# Changing a minibinder against a sugar epimerase

The target was a sugar epimerase.

Target sequence: MAHLISGDMIVDERGTVKFVNDFDFKNVKRFYQVENHARGYIRAWHGHKTEDKYVYVVSGSALVGVVDLKTEEIQKFILSAKKPRVLWVPANSANGFMSLEENTKVIFFSSHTLEESKKDDLRFPYDKWNIWNIDYY

Starting binder sequence: SNYTRKELRGILAAMIELVEARVDKYPELRVYLDEMREWKRTGNFTAQDLKDDGDIILTYLRYKERQDARRENQ

Structure prediction before any mutation:
Amino acid sequence: MAHLISGDMIVDERGTVKFVNDFDFKNVKRFYQVENHARGYIRAWHGHKTEDKYVYVVSGSALVGVVDLKTEEIQKFILSAKKPRVLWVPANSANGFMSLEENTKVIFFSSHTLEESKKDDLRFPYDKWNIWNIDYY
Amino acid sequence: SNYTRKELRGILAAMIELVEARVDKYPELRVYLDEMREWKRTGNFTAQDLKDDGDIILTYLRYKERQDARRENQ
């Protein structure tokens, strides 16, 4: 259900341009950026019945989980600034991520305004679907 | 990169083998495995492409294999 939209990059004498030209902003109403304090920190699970999310890693790398809320089928994706890609997270999913590197920065694009998203916010404990393999006691 | 094309193809083959051994346990690596297999088939990749995929894969595996080792030692 969730899938990657591939991007690319160009390197020249001035630096690097990264792009995901197949990503289309027509369904996007807002975005926000997240940075955890350190690698290994987790933000999960954020569920939405009608909201689509799109995930892009600006720096570092992240393990991103997507759970179909109807079937509870779990998908996992490794996103990295070294390989520009946008992960589409469809409606009726829960999502979360774990930072795999220091200074990992992740942008989320959303199909909903903040006000709309607040009315469609389902939260679950991070370990309800424990793809993180972390046993903190 | 200082590697010849022959050396780069050798590194690519080694990375494919490493991921093939692990992709059943870590299916999230399959997209990288498929990409590297396409590179092997076409020859269409740079030293930087290989370094980038390698860095991503090894960063993830170091984390996951460290977690597995910790559980086995308990």

All structures and outcomes described here were computed, and none was checked by experiment.

## Round 1: Y63F

Y63F, in the binder's third helix, gave a better predicted binder and became the running best. Tyr63 had rested against target Met98 and hydrogen-bonded to the backbone of Trp132. Phe63 gave up that bond but added contacts with target Gly40 and Leu100, while binder Lys64 lost its bond to the target's Ile131 backbone. Nonpolar packing here probably outweighed the lost bonds.

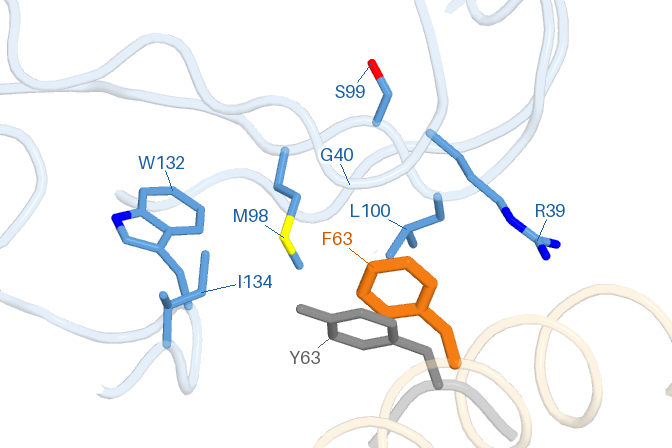
Y63F is shown with the old side chain gray, the new one orange, and target residues including Gly40, Met98, Leu100 and Trp132 blue. Only one of the repeated predictions is pictured each time, with dashes for its possible hydrogen bonds; only those that persist from model to model count as bonds in the text.

## Round 2: D49T

D49T left the prediction essentially unchanged and was not kept. Neither side chain at this third-helix position touched the target consistently. Elsewhere, target Arg85 traded a salt bridge with binder Glu35 for a hydrogen bond with binder Tyr32.

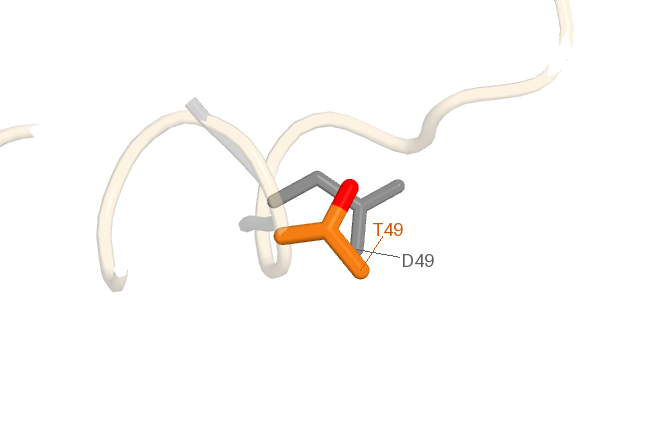
D49T is shown with no target residue near enough to draw.

## Round 3: D52V

The calculation favored D52V, and it was carried forward. In the third helix, Asp52 had lain against target Lys82; valine touched both Lys82 and Lys83. Binder Ile56 also reached Lys83, and binder Lys51 no longer sat near the positive charge of Lys82. Lysine has a long hydrocarbon stem, which may explain why a nonpolar neighbor suited this charged loop.

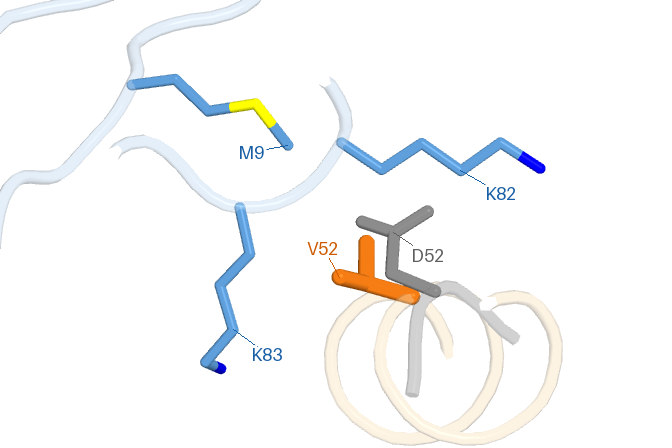
D52V is shown with target Met9, Lys82 and Lys83.

## Round 4: D55N and R71M

Together, D55N and R71M made a poorer predicted binder and were dropped. Asn55 still touched target Lys82 but, being neutral, lacked aspartate's salt bridge. Farther along the third helix, Arg71 had grazed target Asn133, and Met71 only grazed Asp135. Binder Val31 also left target Leu4. The lost charge pair may have mattered, but neither change was tried alone.

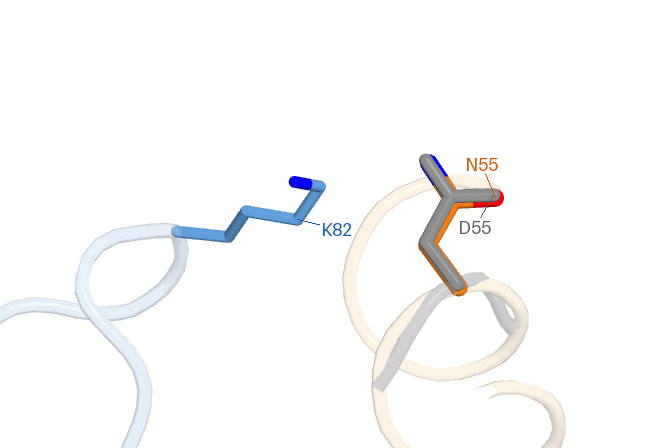
D55N is shown beside target Lys82.

## Round 5: K64M

K64M made no appreciable difference to the prediction, so the running best stood. Lys64 had brushed target Trp132 and Asn133, whereas methionine settled against Asn133. Binder Asp68 and Arg71 gained hydrogen bonds to that asparagine, but binder Gln67 lost its bond to the Trp132 backbone and Val31 left target Leu4. Gains and losses may have cancelled.

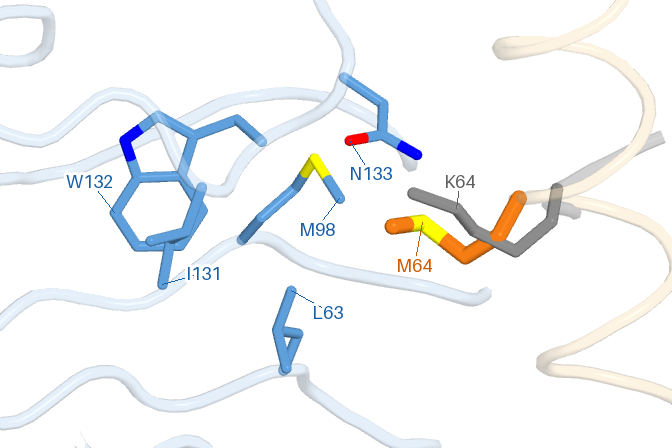
K64M is shown near target Ile131, Trp132 and Asn133.

## Round 6: R71K

The calculation was indifferent to R71K, which was set aside. Lysine preserved the positive charge and turned arginine's glancing contact with target Asn133 into packing and a hydrogen bond, while binder Val31 lost touch with target Leu4. Again, closer contact with Asn133 brought no net gain.

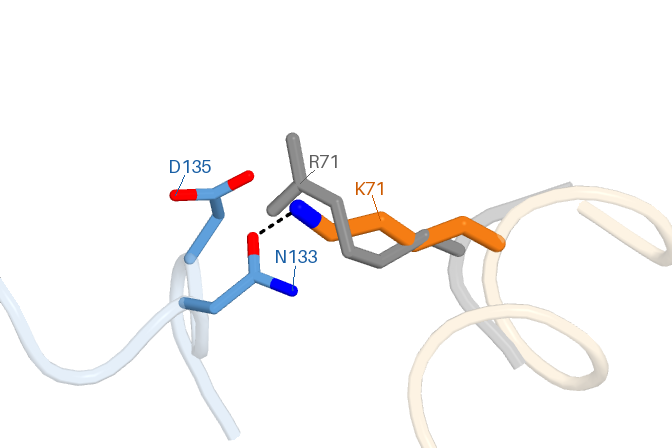
R71K is shown with target Asn133 and Asp135.

## Round 7: Y60F and F63L

Combining Y60F with F63L was predicted to destabilize the complex, and the pair was discarded. Phe60 kept tyrosine's contacts with target Ile78 and Leu100 and added target Leu63. Binder Phe63 had covered target Arg39, Gly40, Met98 and Leu100, but its replacement reached only Leu100. That shrinking footprint was a plausible cause, though this round could not separate the changes.

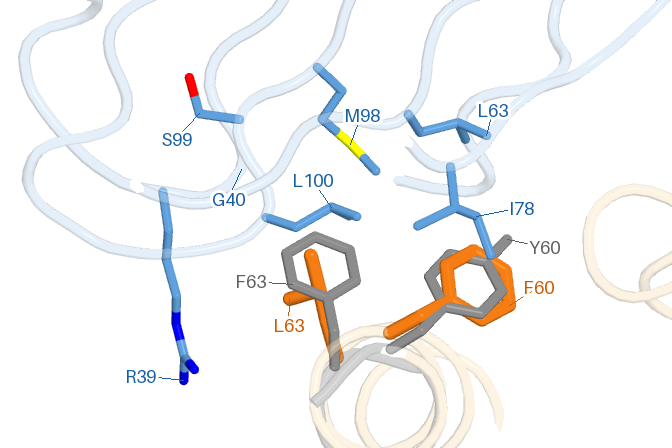
Y60F and F63L are shown among target Arg39, Gly40, Leu63, Ile78, Met98 and Leu100.

## Round 8: R66E

With R66E, predicted binding stayed about level, and the running best was retained. Arg66, in the third helix, had sat close to the similarly charged target Arg39; glutamate formed a salt bridge with it instead. The contacts did not explain why this apparent repair gained nothing.

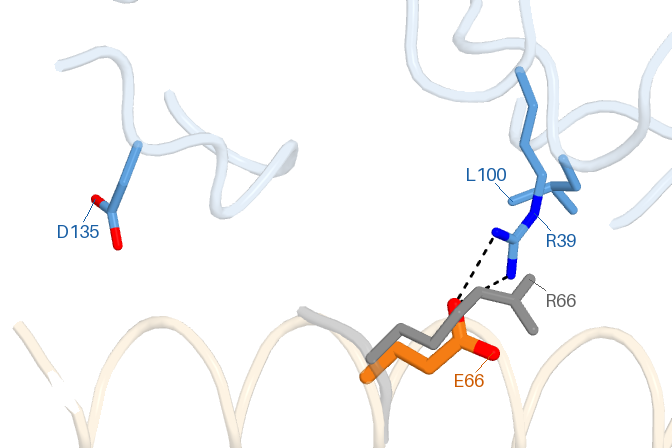
R66E is shown with target Arg39, Leu100 and Asp135.

## Round 9: Y60M

Y60M was strongly disfavored by the calculation and went no further. Methionine touched target Ile78 and Leu100, just as tyrosine had. Elsewhere, despite some new contacts, binder Leu29 left target Ile78 and binder Gln67 lost its bond to the target's Trp132 backbone. A rigid aromatic ring may have supported the surrounding interface in a way a flexible chain could not.

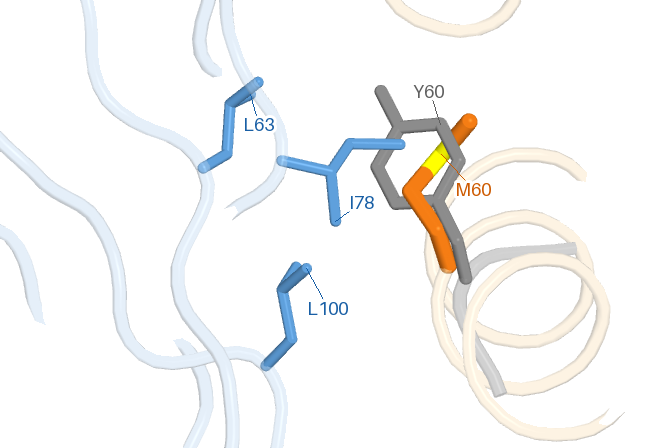
Y60M is shown against target Leu63, Ile78 and Leu100.

## Round 10: R66I and R70L

R66I with R70L yielded a poorer predicted binder, so both arginines stayed. Neither new side chain held a contact with the target. Ile66 removed the charge opposing target Arg39, but Leu70 forfeited arginine's packing and salt bridge with target Asp135. Binder Gln67 also lost its bonds to the backbone of target Trp132 and Asn133. Loosening this loop was a likely cost, though neither change could be singled out.

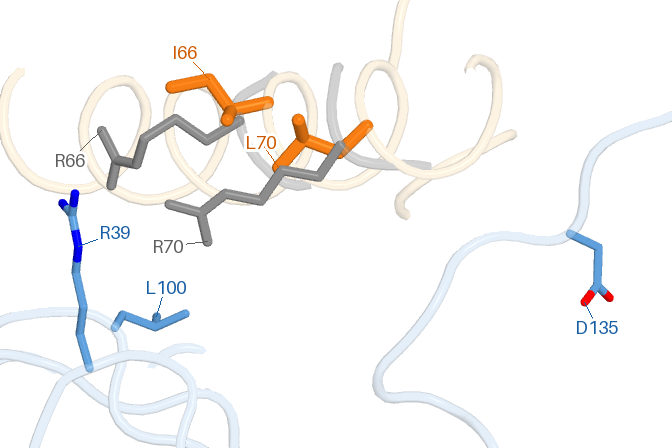
R66I and R70L are shown with target Arg39, Leu100 and Asp135.

## Round 11: F63L

On its own, F63L was disfavored by the calculation and was not adopted. Leucine again held target Leu100 while losing Arg39, Gly40 and Met98, and binder Gln67 again lost its bonds to the target backbone. This patch seemed to need the breadth of a ring as well as nonpolar character.

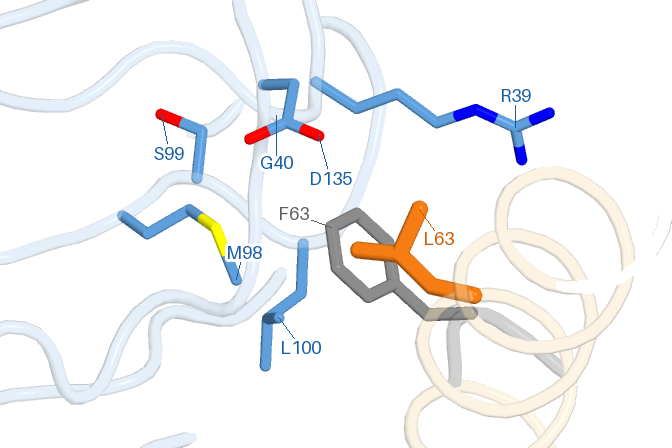
F63L is shown near target Arg39, Gly40, Met98 and Leu100.

## Round 12: Y60F

Y60F alone was neutral in the calculation, leaving the running best as it was. Either ring lay against target Ile78 and Leu100, and binder Glu28 gained contact with target Leu63. The hydroxyl therefore looked dispensable, which pointed to F63L as the liability in round 7.

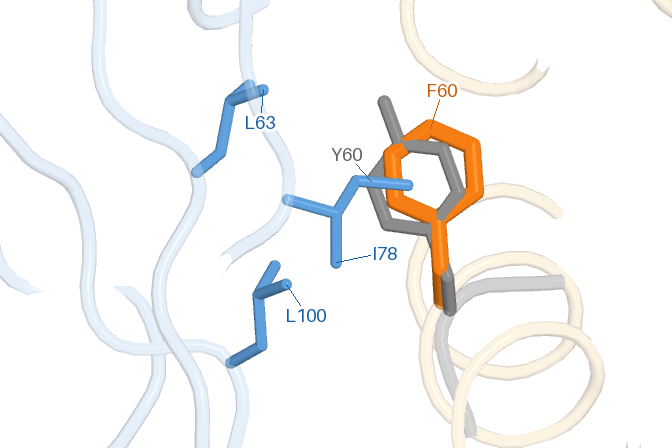
Y60F is shown against target Leu63, Ile78 and Leu100.

## Round 13: T59I and Y60F

T59I and Y60F together were predicted to stabilize the complex, and both entered the running best. Thr59 had touched target Glu101; the larger, nonpolar isoleucine also reached Lys82. Phe60 held target Ile78 but left Leu100. Binder Pro27, Glu28 and Arg71 gained contacts, while Asp55 lost its salt bridge to target Lys82, suggesting that bridge was not essential. Since Y60F alone had been neutral, Ile59 probably supplied the gain, perhaps in cooperation with Phe60.

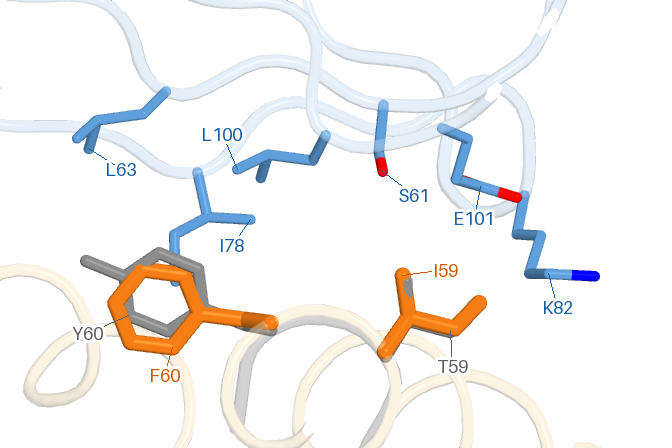
T59I and Y60F are shown near target Ile78, Lys82, Leu100 and Glu101.

## Round 14: Y32F

Y32F, in the second helix, produced a far poorer predicted binder and was rejected. Phenylalanine still lay against target Ile78 but could not make tyrosine's hydrogen bond to its backbone. Binder Pro27, Leu29 and Glu35 also lost contacts with target Lys76, Ile78 and Arg85, respectively. Unlike the hydroxyl at binder position 60, this one appeared to anchor its helix to a target strand.

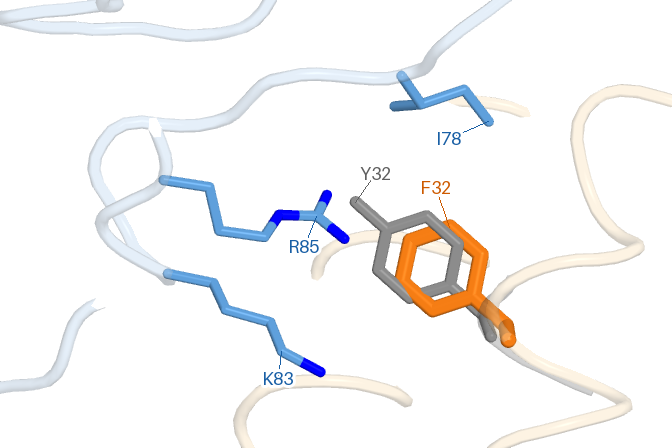
Y32F is shown with target Ile78, Lys83 and Arg85.

## Round 15: I56V and R71K

The calculation disfavored I56V with R71K, and neither was kept. Ile56 had spanned target Ser80, Lys82 and Lys83, whereas the shorter valine reached only Ser80. Arg71 had hydrogen-bonded to the backbone of target Asn133, and Lys71 still bonded to that residue. R71K had been neutral in an earlier design, so lost packing at position 56 was the likelier cause.

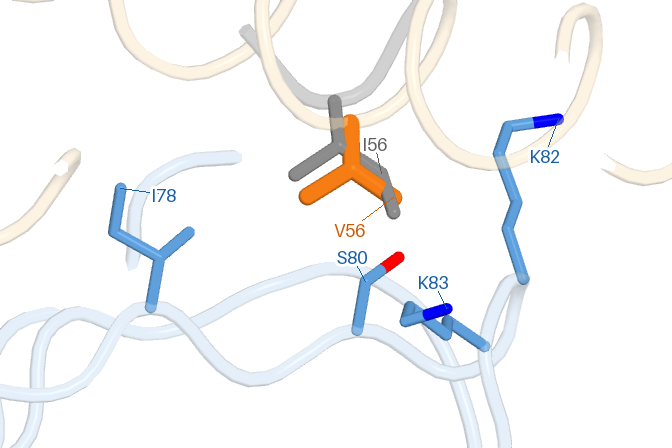
I56V is shown with target Ile78, Ser80, Lys82 and Lys83.

## Round 16: E35L and I56V

E35L with I56V was predicted to destabilize the complex greatly, and the running best stood. Glu35, in the second helix, had formed salt bridges with target Lys83 and Arg85; leucine merely brushed Lys83. Val56 touched target Ile78 and Ser80 but again missed the lysines. Removing an acid from this basic patch probably compounded the packing loss, although E35L was never tried alone.

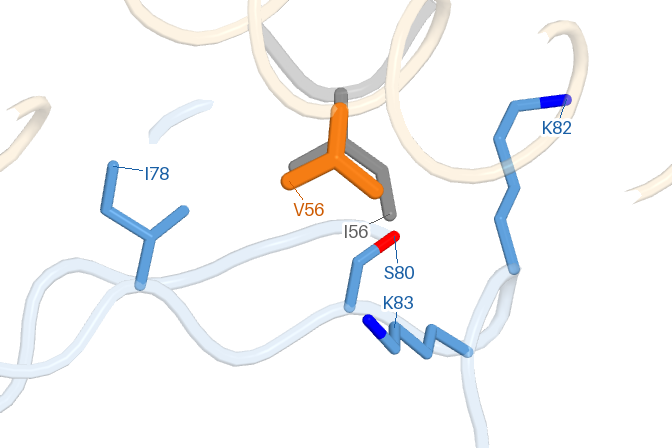
I56V is shown beside target Ile78, Ser80, Lys82 and Lys83.

## The final design and what the target favored

The best design came from round 13. It carried D52V, T59I, Y60F and Y63F and was a far better predicted binder than the start, with a confidently modelled interface.

Final binder sequence: SNYTRKELRGILAAMIELVEARVDKYPELRVYLDEMREWKRTGNFTAQDLKVDGDIILIFLRFKERQDARRENQ

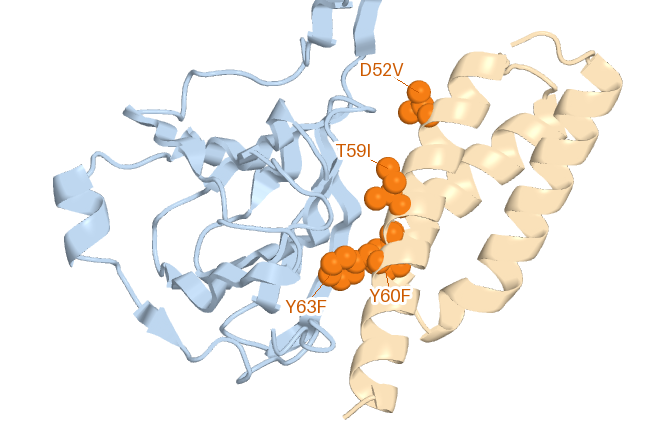
The final complex is shown with the target pale blue, the binder pale orange and the side chains that differ from the start as orange spheres.

On the binder's second helix, the predictions favored Tyr32, bonded to the backbone of target Ile78, and probably an acid at position 35 facing target Lys83 and Arg85.

On the third helix, they favored nonpolar packing: branched Val52, Ile56 and Ile59 around target Lys82, an aromatic ring at position 60 against target Ile78, and Phe63 across target Arg39, Gly40, Met98 and Leu100. The evidence for positions 35, 56 and 59 came from paired changes.

The predictions argued against removing the binder's Tyr32 hydroxyl or its rings at 60 and 63 and, less certainly, against shortening Ile56 or neutralizing Glu35, Asp55 or Arg70. Simply adding a salt bridge to target Arg39 or hydrogen bonds to target Asn133 brought no predicted benefit.